Client: What surface does this minibinder cover on its target, a bacterial SCP2 sterol-binding domain-containing protein?

Target: MSTPKDIFETRIANKTANADLQKKINAVFRFDLSGPQGGTWIVDFKPGTAGVRQAPEQAQCTVGLTDTDFLAMLDGQMDPTRAFMSGKIKVTGEMMLAMKLGQLFQ

Starting binder: GPSGLSPEEQERIREEYEEKNLALMKEYLRRVKELKAAGKIKTEEDKDKVLDEYFVKAKKIKEEKKRALAQ

Here is the predicted structure of the unmutated complex.
Amino acid sequence: MSTPKDIFETRIANKTANADLQKKINAVFRFDLSGPQGGTWIVDFKPGTAGVRQAPEQAQCTVGLTDTDFLAMLDGQMDPTRAFMSGKIKVTGEMMLAMKLGQLFQ
Amino acid sequence: GPSGLSPEEQERIREEYEEKNLALMKEYLRRVKELKAAGKIKTEEDKDKVLDEYFVKAKKIKEEKKRALAQ
């Protein structure tokens, strides 16, 4: 079973390396995951610095959710947009960026 | 008919529909807040009904976008 750390360091990191996605998104995100497998990850889609790192940095958009909800979302058991609209996912910062990010994980 | 859209025209349409999607999302987030303040959302089922309306409209915007990019 994949952990959030595994997913950030493999699947998400691979997406940050995609030049088309970097161009379309061109932004830095912060994920604050609560729970036993939680933590803080920076997901950087900026050309030149793209990558994933586990650090408590500021970002243009911060996304908060539980580790279990994160895993359910990535496993296709939870629609990201509905989770956001219902309050399961907390977003601060630029909402357009959060919307683009949600489309990426669908 | 066959699409006569340049890459720039396609990108403009995509941006237009991103703004429409964002505006709809903001409208429904506001409606949920207002209905909760008015005491009209007390259960998750109440909230789900409002969100179902949002997704019906969001699907219509998605179909409009698809048609616009195919024109």

Consultant: A mostly helical, methionine-rich patch. Binder helix 1 lies against the target's Phe84, Met85, Met95, Met96 and Met99, while helix 2 covers Thr81, Arg82, Met85 and Ser86. All structures and binding effects here are computed, not measured.

Client: Does swapping binder Glu19 to Ile and Phe55 to Met give tighter binding than the start?

Consultant: No, predicted binding is much weaker. Position 19 in helix 1 loses its glancing contact with target Met96. In helix 2, Met55 keeps target Thr81 but loses Arg82, which a flat ring may support better. Neither swap can be blamed alone.

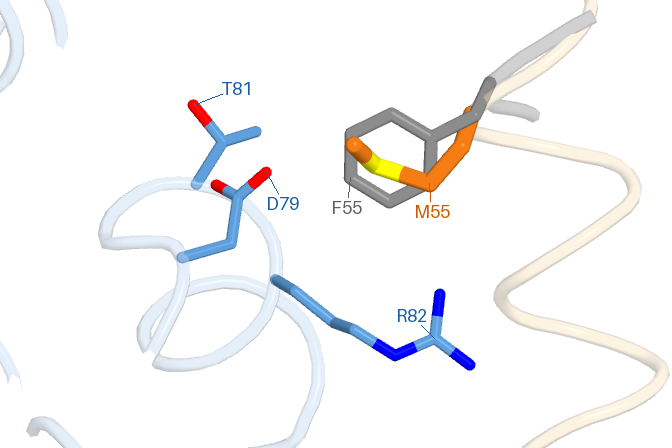
Phe55 to Met, with the old side chain gray, the new one orange, and target Asp79, Thr81 and Arg82 blue. These views use one predicted model apiece and draw its polar contacts as dashes; only those that persist from model to model count as bonds in the text.

Client: Would Met25 to Leu with Leu29 to Asn hurt binding?

Consultant: Yes, it's predicted to hurt badly. Both original helix 1 residues rest on target Phe84, Met85 and Met95, and the variant cannot be placed reliably. A polar amide may suit that oily patch poorly, though both swaps could contribute.

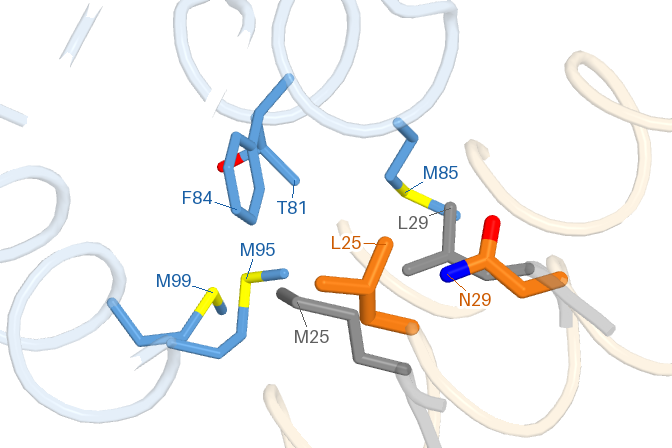
Met25 to Leu and Leu29 to Asn, with target Phe84, Met85, Met95 and Met99.

Client: Glu18 to Asp with Asn21 to Ser: gain, loss or wash?

Consultant: A predicted gain, so this becomes the incumbent, the design later swaps build on. These shorter helix 1 residues still touch target Met96 and Met99 respectively, while binder Leu22 loses Met99. The contacts don't explain the improvement.

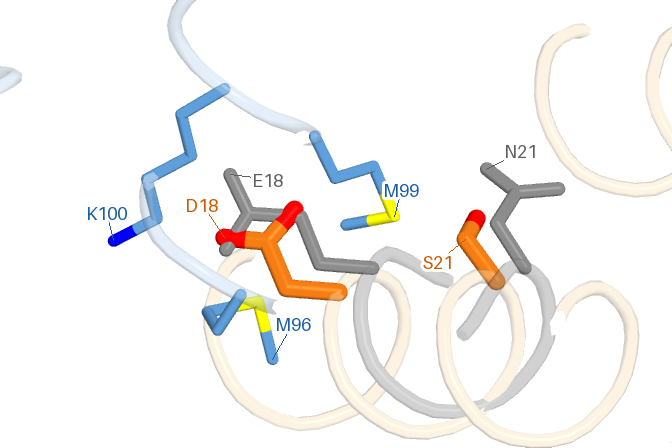
Glu18 to Asp and Asn21 to Ser, with target Met96, Met99 and Lys100.

Client: Is Leu22 to Gln with Asp52 to Glu an upgrade?

Consultant: No, a large predicted downgrade. Glu52 in helix 2 preserves the salt bridge to target Arg82. Position 22 keeps target Met96 and trades Met95 for Met99, while binder Asp18, Ser21 and Met25 lose methionine contacts. Polar glutamine may unsettle helix 1's packing, but its effect isn't isolated.

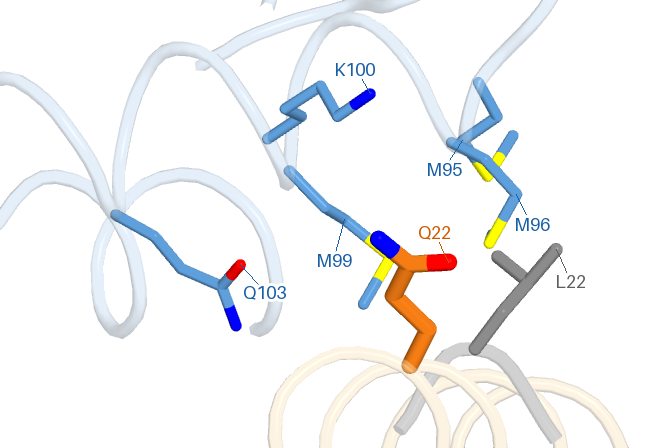
Leu22 to Gln, with target Met95, Met96 and Met99.

Client: Would you keep or drop Glu19 to Phe?

Consultant: Either way; modelled binding hardly shifts. The ring touches target Met96 as glutamate does, so extra hydrophobic surface seems to add little here. The incumbent stays.

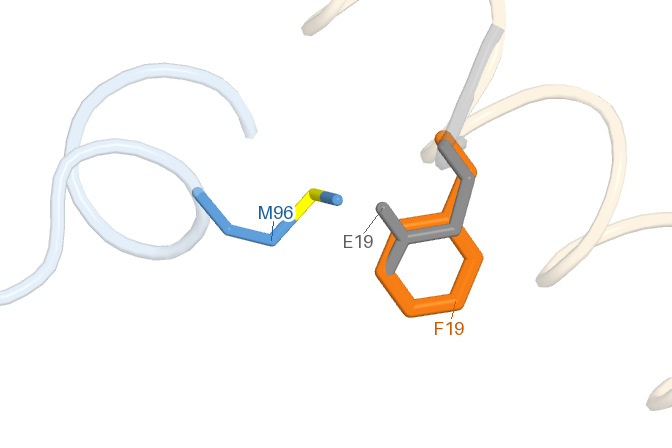
Glu19 to Phe, with target Met96.

Client: Does the variant with Leu29 to Ala and Leu51 to Lys bind more tightly?

Consultant: No, far less tightly in the prediction, with no dependable bound arrangement. Leu29 meets target Phe84, Met85 and Met95, and Leu51 in helix 2 meets Arg82, Met85 and Ser86. Alanine removes bulk and lysine brings positive charge near Arg82; either could be costly.

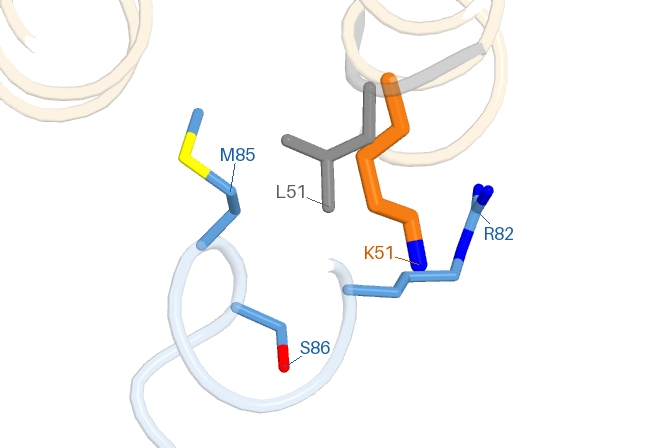
Leu51 to Lys, laid onto the earlier design's pose, with target Arg82, Met85 and Ser86.

Client: Would Glu19 to Lys hurt?

Consultant: No, no real effect is expected, and Glu19 stays. Lysine only grazes target Met96, where glutamate rests against it. Tolerance of both a ring and a reversed charge suggests a peripheral position.

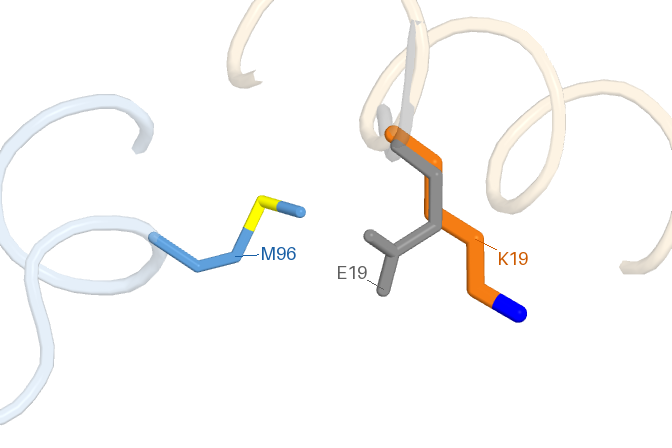
Glu19 to Lys, with target Met96.

Client: Quick check on Leu51 to Glu with Asp52 to Glu: gain, loss or wash?

Consultant: A large predicted loss. Position 51 keeps target Met85 but lets go of Arg82 and Ser86, and position 52 loses its salt bridge. Helix 1 contacts also shuffle. Glu52 can form that bridge in an earlier variant, so charge at 51 is the likelier culprit, though unproven.

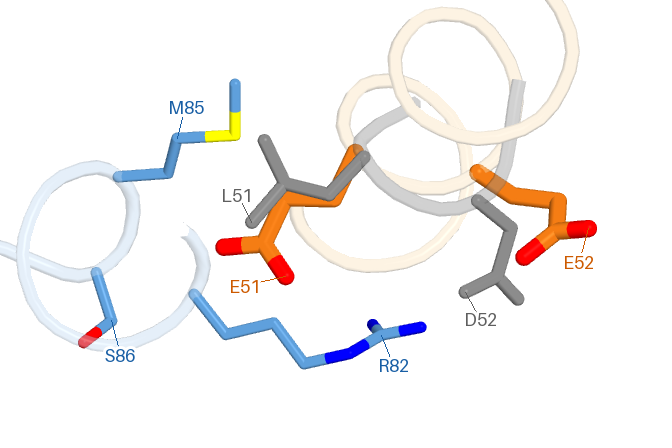
Leu51 to Glu and Asp52 to Glu, with target Arg82, Met85 and Ser86.

Client: Is Ala58 to Tyr an upgrade over the incumbent?

Consultant: Yes, a predicted upgrade, and it carries forward. Alanine in helix 2 has no lasting target contact, whereas tyrosine lies against Thr81 and hydrogen-bonds to it. That added reach plausibly explains the gain.

Elsewhere, binder Asp18 gains a hydrogen bond to target Gln103, and binder Leu22 regains Met99. There are possible costs: binder Ser21 loses Met99, binder Met25 loses Phe84 and Met95, and binder Arg14 approaches the target's similarly charged Lys24.

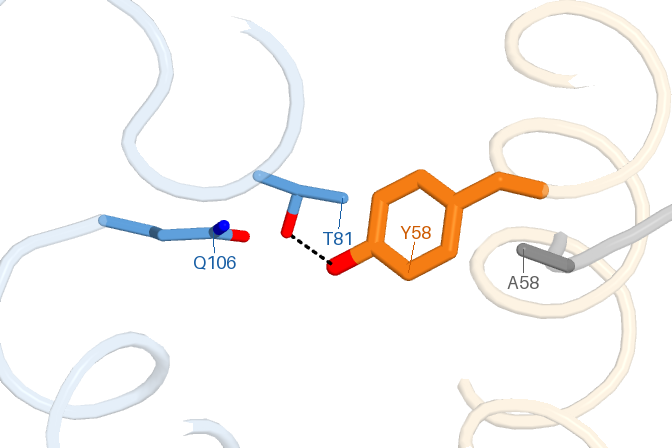
Ala58 to Tyr, with target Thr81 and Gln106.

Client: Keep or drop Met25 to Leu with Lys47 to Leu?

Consultant: Drop it; predicted binding suffers greatly. Position 25 moves from target Thr81 and Met85 to Phe84, Met95 and Met99. In helix 2, position 47 exchanges a hydrogen bond to the target's Met85 backbone for contact with Ser86. Binder Asp18 and Tyr28 lose hydrogen bonds too. New packing and a salt bridge from binder Asp48 to Arg82 apparently cannot compensate.

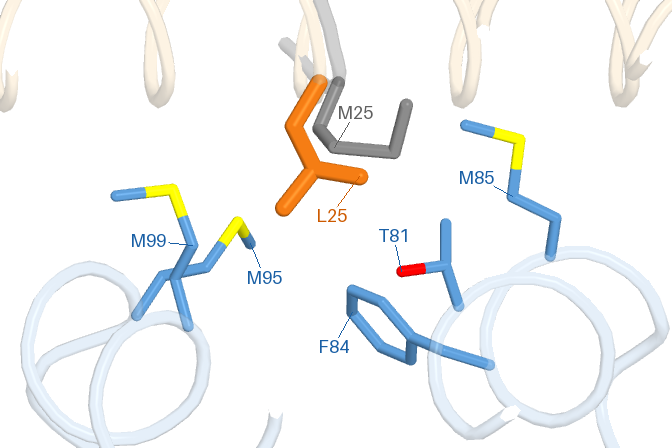
Met25 to Leu, with target Thr81, Phe84, Met85, Met95 and Met99.

Client: Does Met25 to Leu alone bind more tightly?

Consultant: No, about as tightly by prediction, so Met25 stays. Leucine, also hydrophobic, keeps target Thr81 and Met85. This points to Lys47 to Leu, alone or in combination, as the previous problem, perhaps because leucine's side chain cannot donate a hydrogen bond.

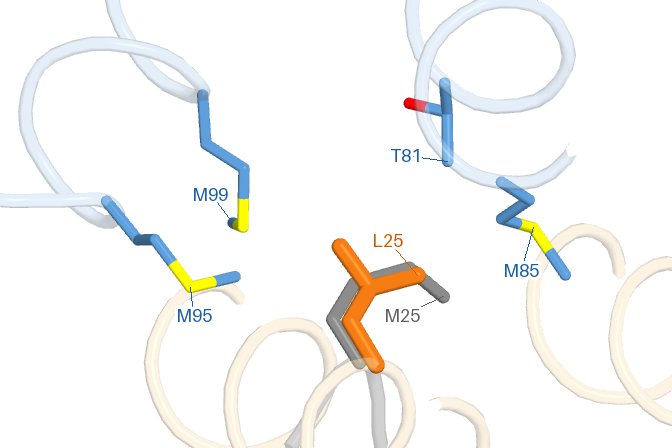
Met25 to Leu, with target Thr81, Met85, Met95 and Met99.

Client: Would Leu22 to Trp hurt how the binder sticks?

Consultant: Yes, it's predicted to hurt. Tryptophan touches the same target Met95, Met96 and Met99. Binder Asp18 loses Met96, while binder Lys62 gains a salt bridge to Asp79. The ring may be too bulky to sit comfortably, though the contacts don't settle that.

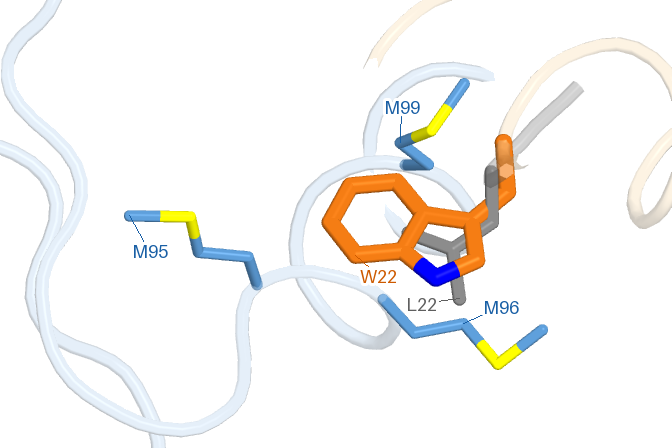
Leu22 to Trp, with target Met95, Met96 and Met99.

Client: Leu29 to Asn by itself: gain, loss or wash?

Consultant: A large computed loss. Leucine rests on target Phe84, but asparagine finds no steady partner, and binder Phe55 loses Met85. Hydrophobic packing here appears important, consistent with both paired variants that replace Leu29.

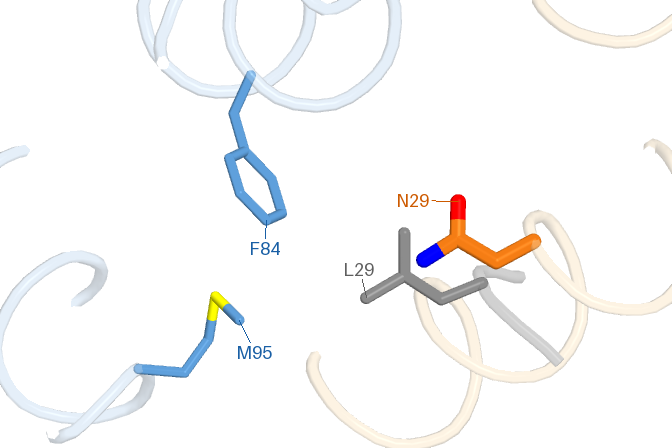
Leu29 to Asn, with target Phe84 and Met95.

Client: Is Arg31 to Lys an upgrade?

Consultant: No, a predicted sideways move, so Arg31 stays. Neither residue at this helix 1 position engages the target steadily, and the charge is conserved.

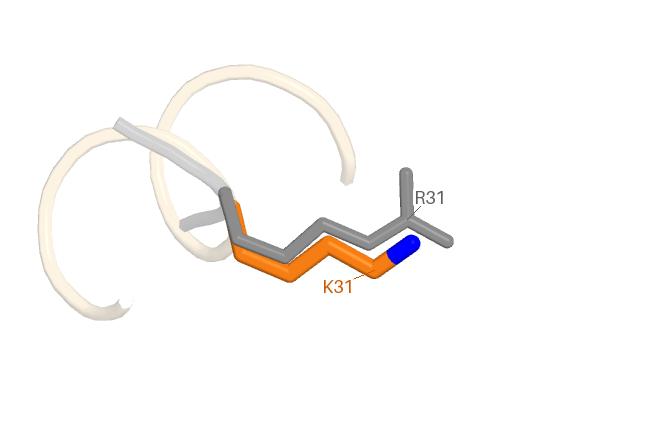
Arg31 to Lys, with no target residue near enough to draw.

Client: Would you keep or drop Leu51 to Asn?

Consultant: Drop it; modelled binding suffers severely. Leucine's fit against target Arg82, Met85 and Ser86 gives way to an uncertain placement of the whole binder. Asparagine is neutral and similar in size, so the shared problem with lysine and glutamate here is probably lost hydrophobic packing.

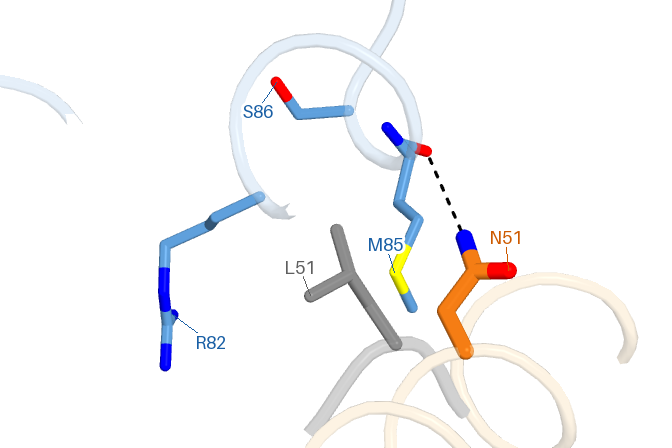
Leu51 to Asn, with target Arg82, Met85 and Ser86.

Client: Does Asp18 to Tyr with Tyr54 to Leu bind more tightly than the incumbent?

Consultant: No, it's expected to bind far less tightly, and no convincing complex emerges. Asp18 touches target Met96 and hydrogen-bonds to Gln103, while Tyr54 in helix 2 only brushes Met85. Crowding at 18 or lost support from the ring at 54 could be responsible.

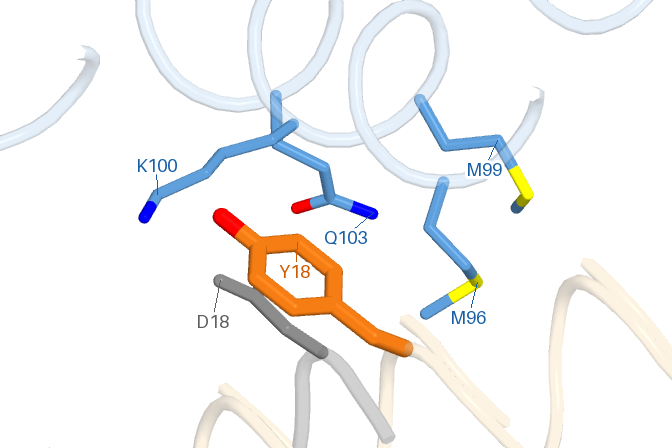
Asp18 to Tyr, with target Met96, Met99, Lys100 and Gln103.

Client: Which design comes out best?

Consultant: The one carrying Glu18 to Asp, Asn21 to Ser and Ala58 to Tyr. Its predicted binding is far better than the start's, with a confidently modelled interface.

Final binder: GPSGLSPEEQERIREEYDEKSLALMKEYLRRVKELKAAGKIKTEEDKDKVLDEYFVKYKKIKEEKKRALAQ

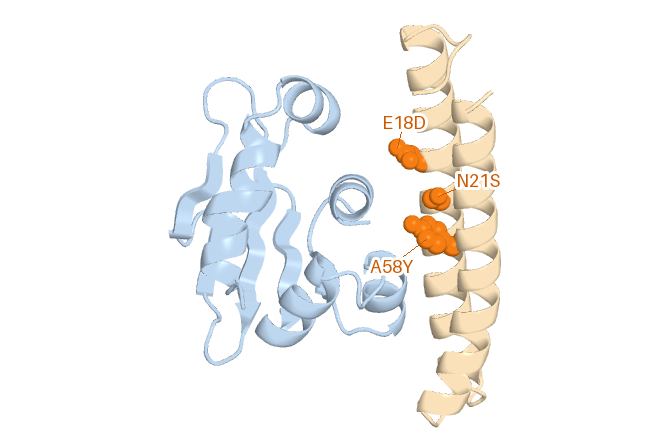
The final complex, with the target pale blue, the binder pale orange, and side chains changed from the start as orange spheres.

Client: So what does this target want from a binder?

Consultant: The predictions favor moderately sized hydrophobic side chains at the core: binder Leu22 against target Met95, Met96 and Met99, Leu29 against Phe84, and Leu51 against Arg82, Met85 and Ser86. Methionine or leucine serves at 25.

Around that core, they favor binder Tyr58 reaching target Thr81 and probably Lys47 bonding to the Met85 backbone. Binder Asp18 and Ser21 are supported only as a pair. Binder Asp52 and Phe55 engage target Arg82, though no variant isolates either.

Binder positions 19 and 31 tolerate the single swaps tried. The predictions argue against polar or charged replacements for the core leucines, tryptophan at 22, and trading the hydrogen bond at 47 for more hydrophobic contact.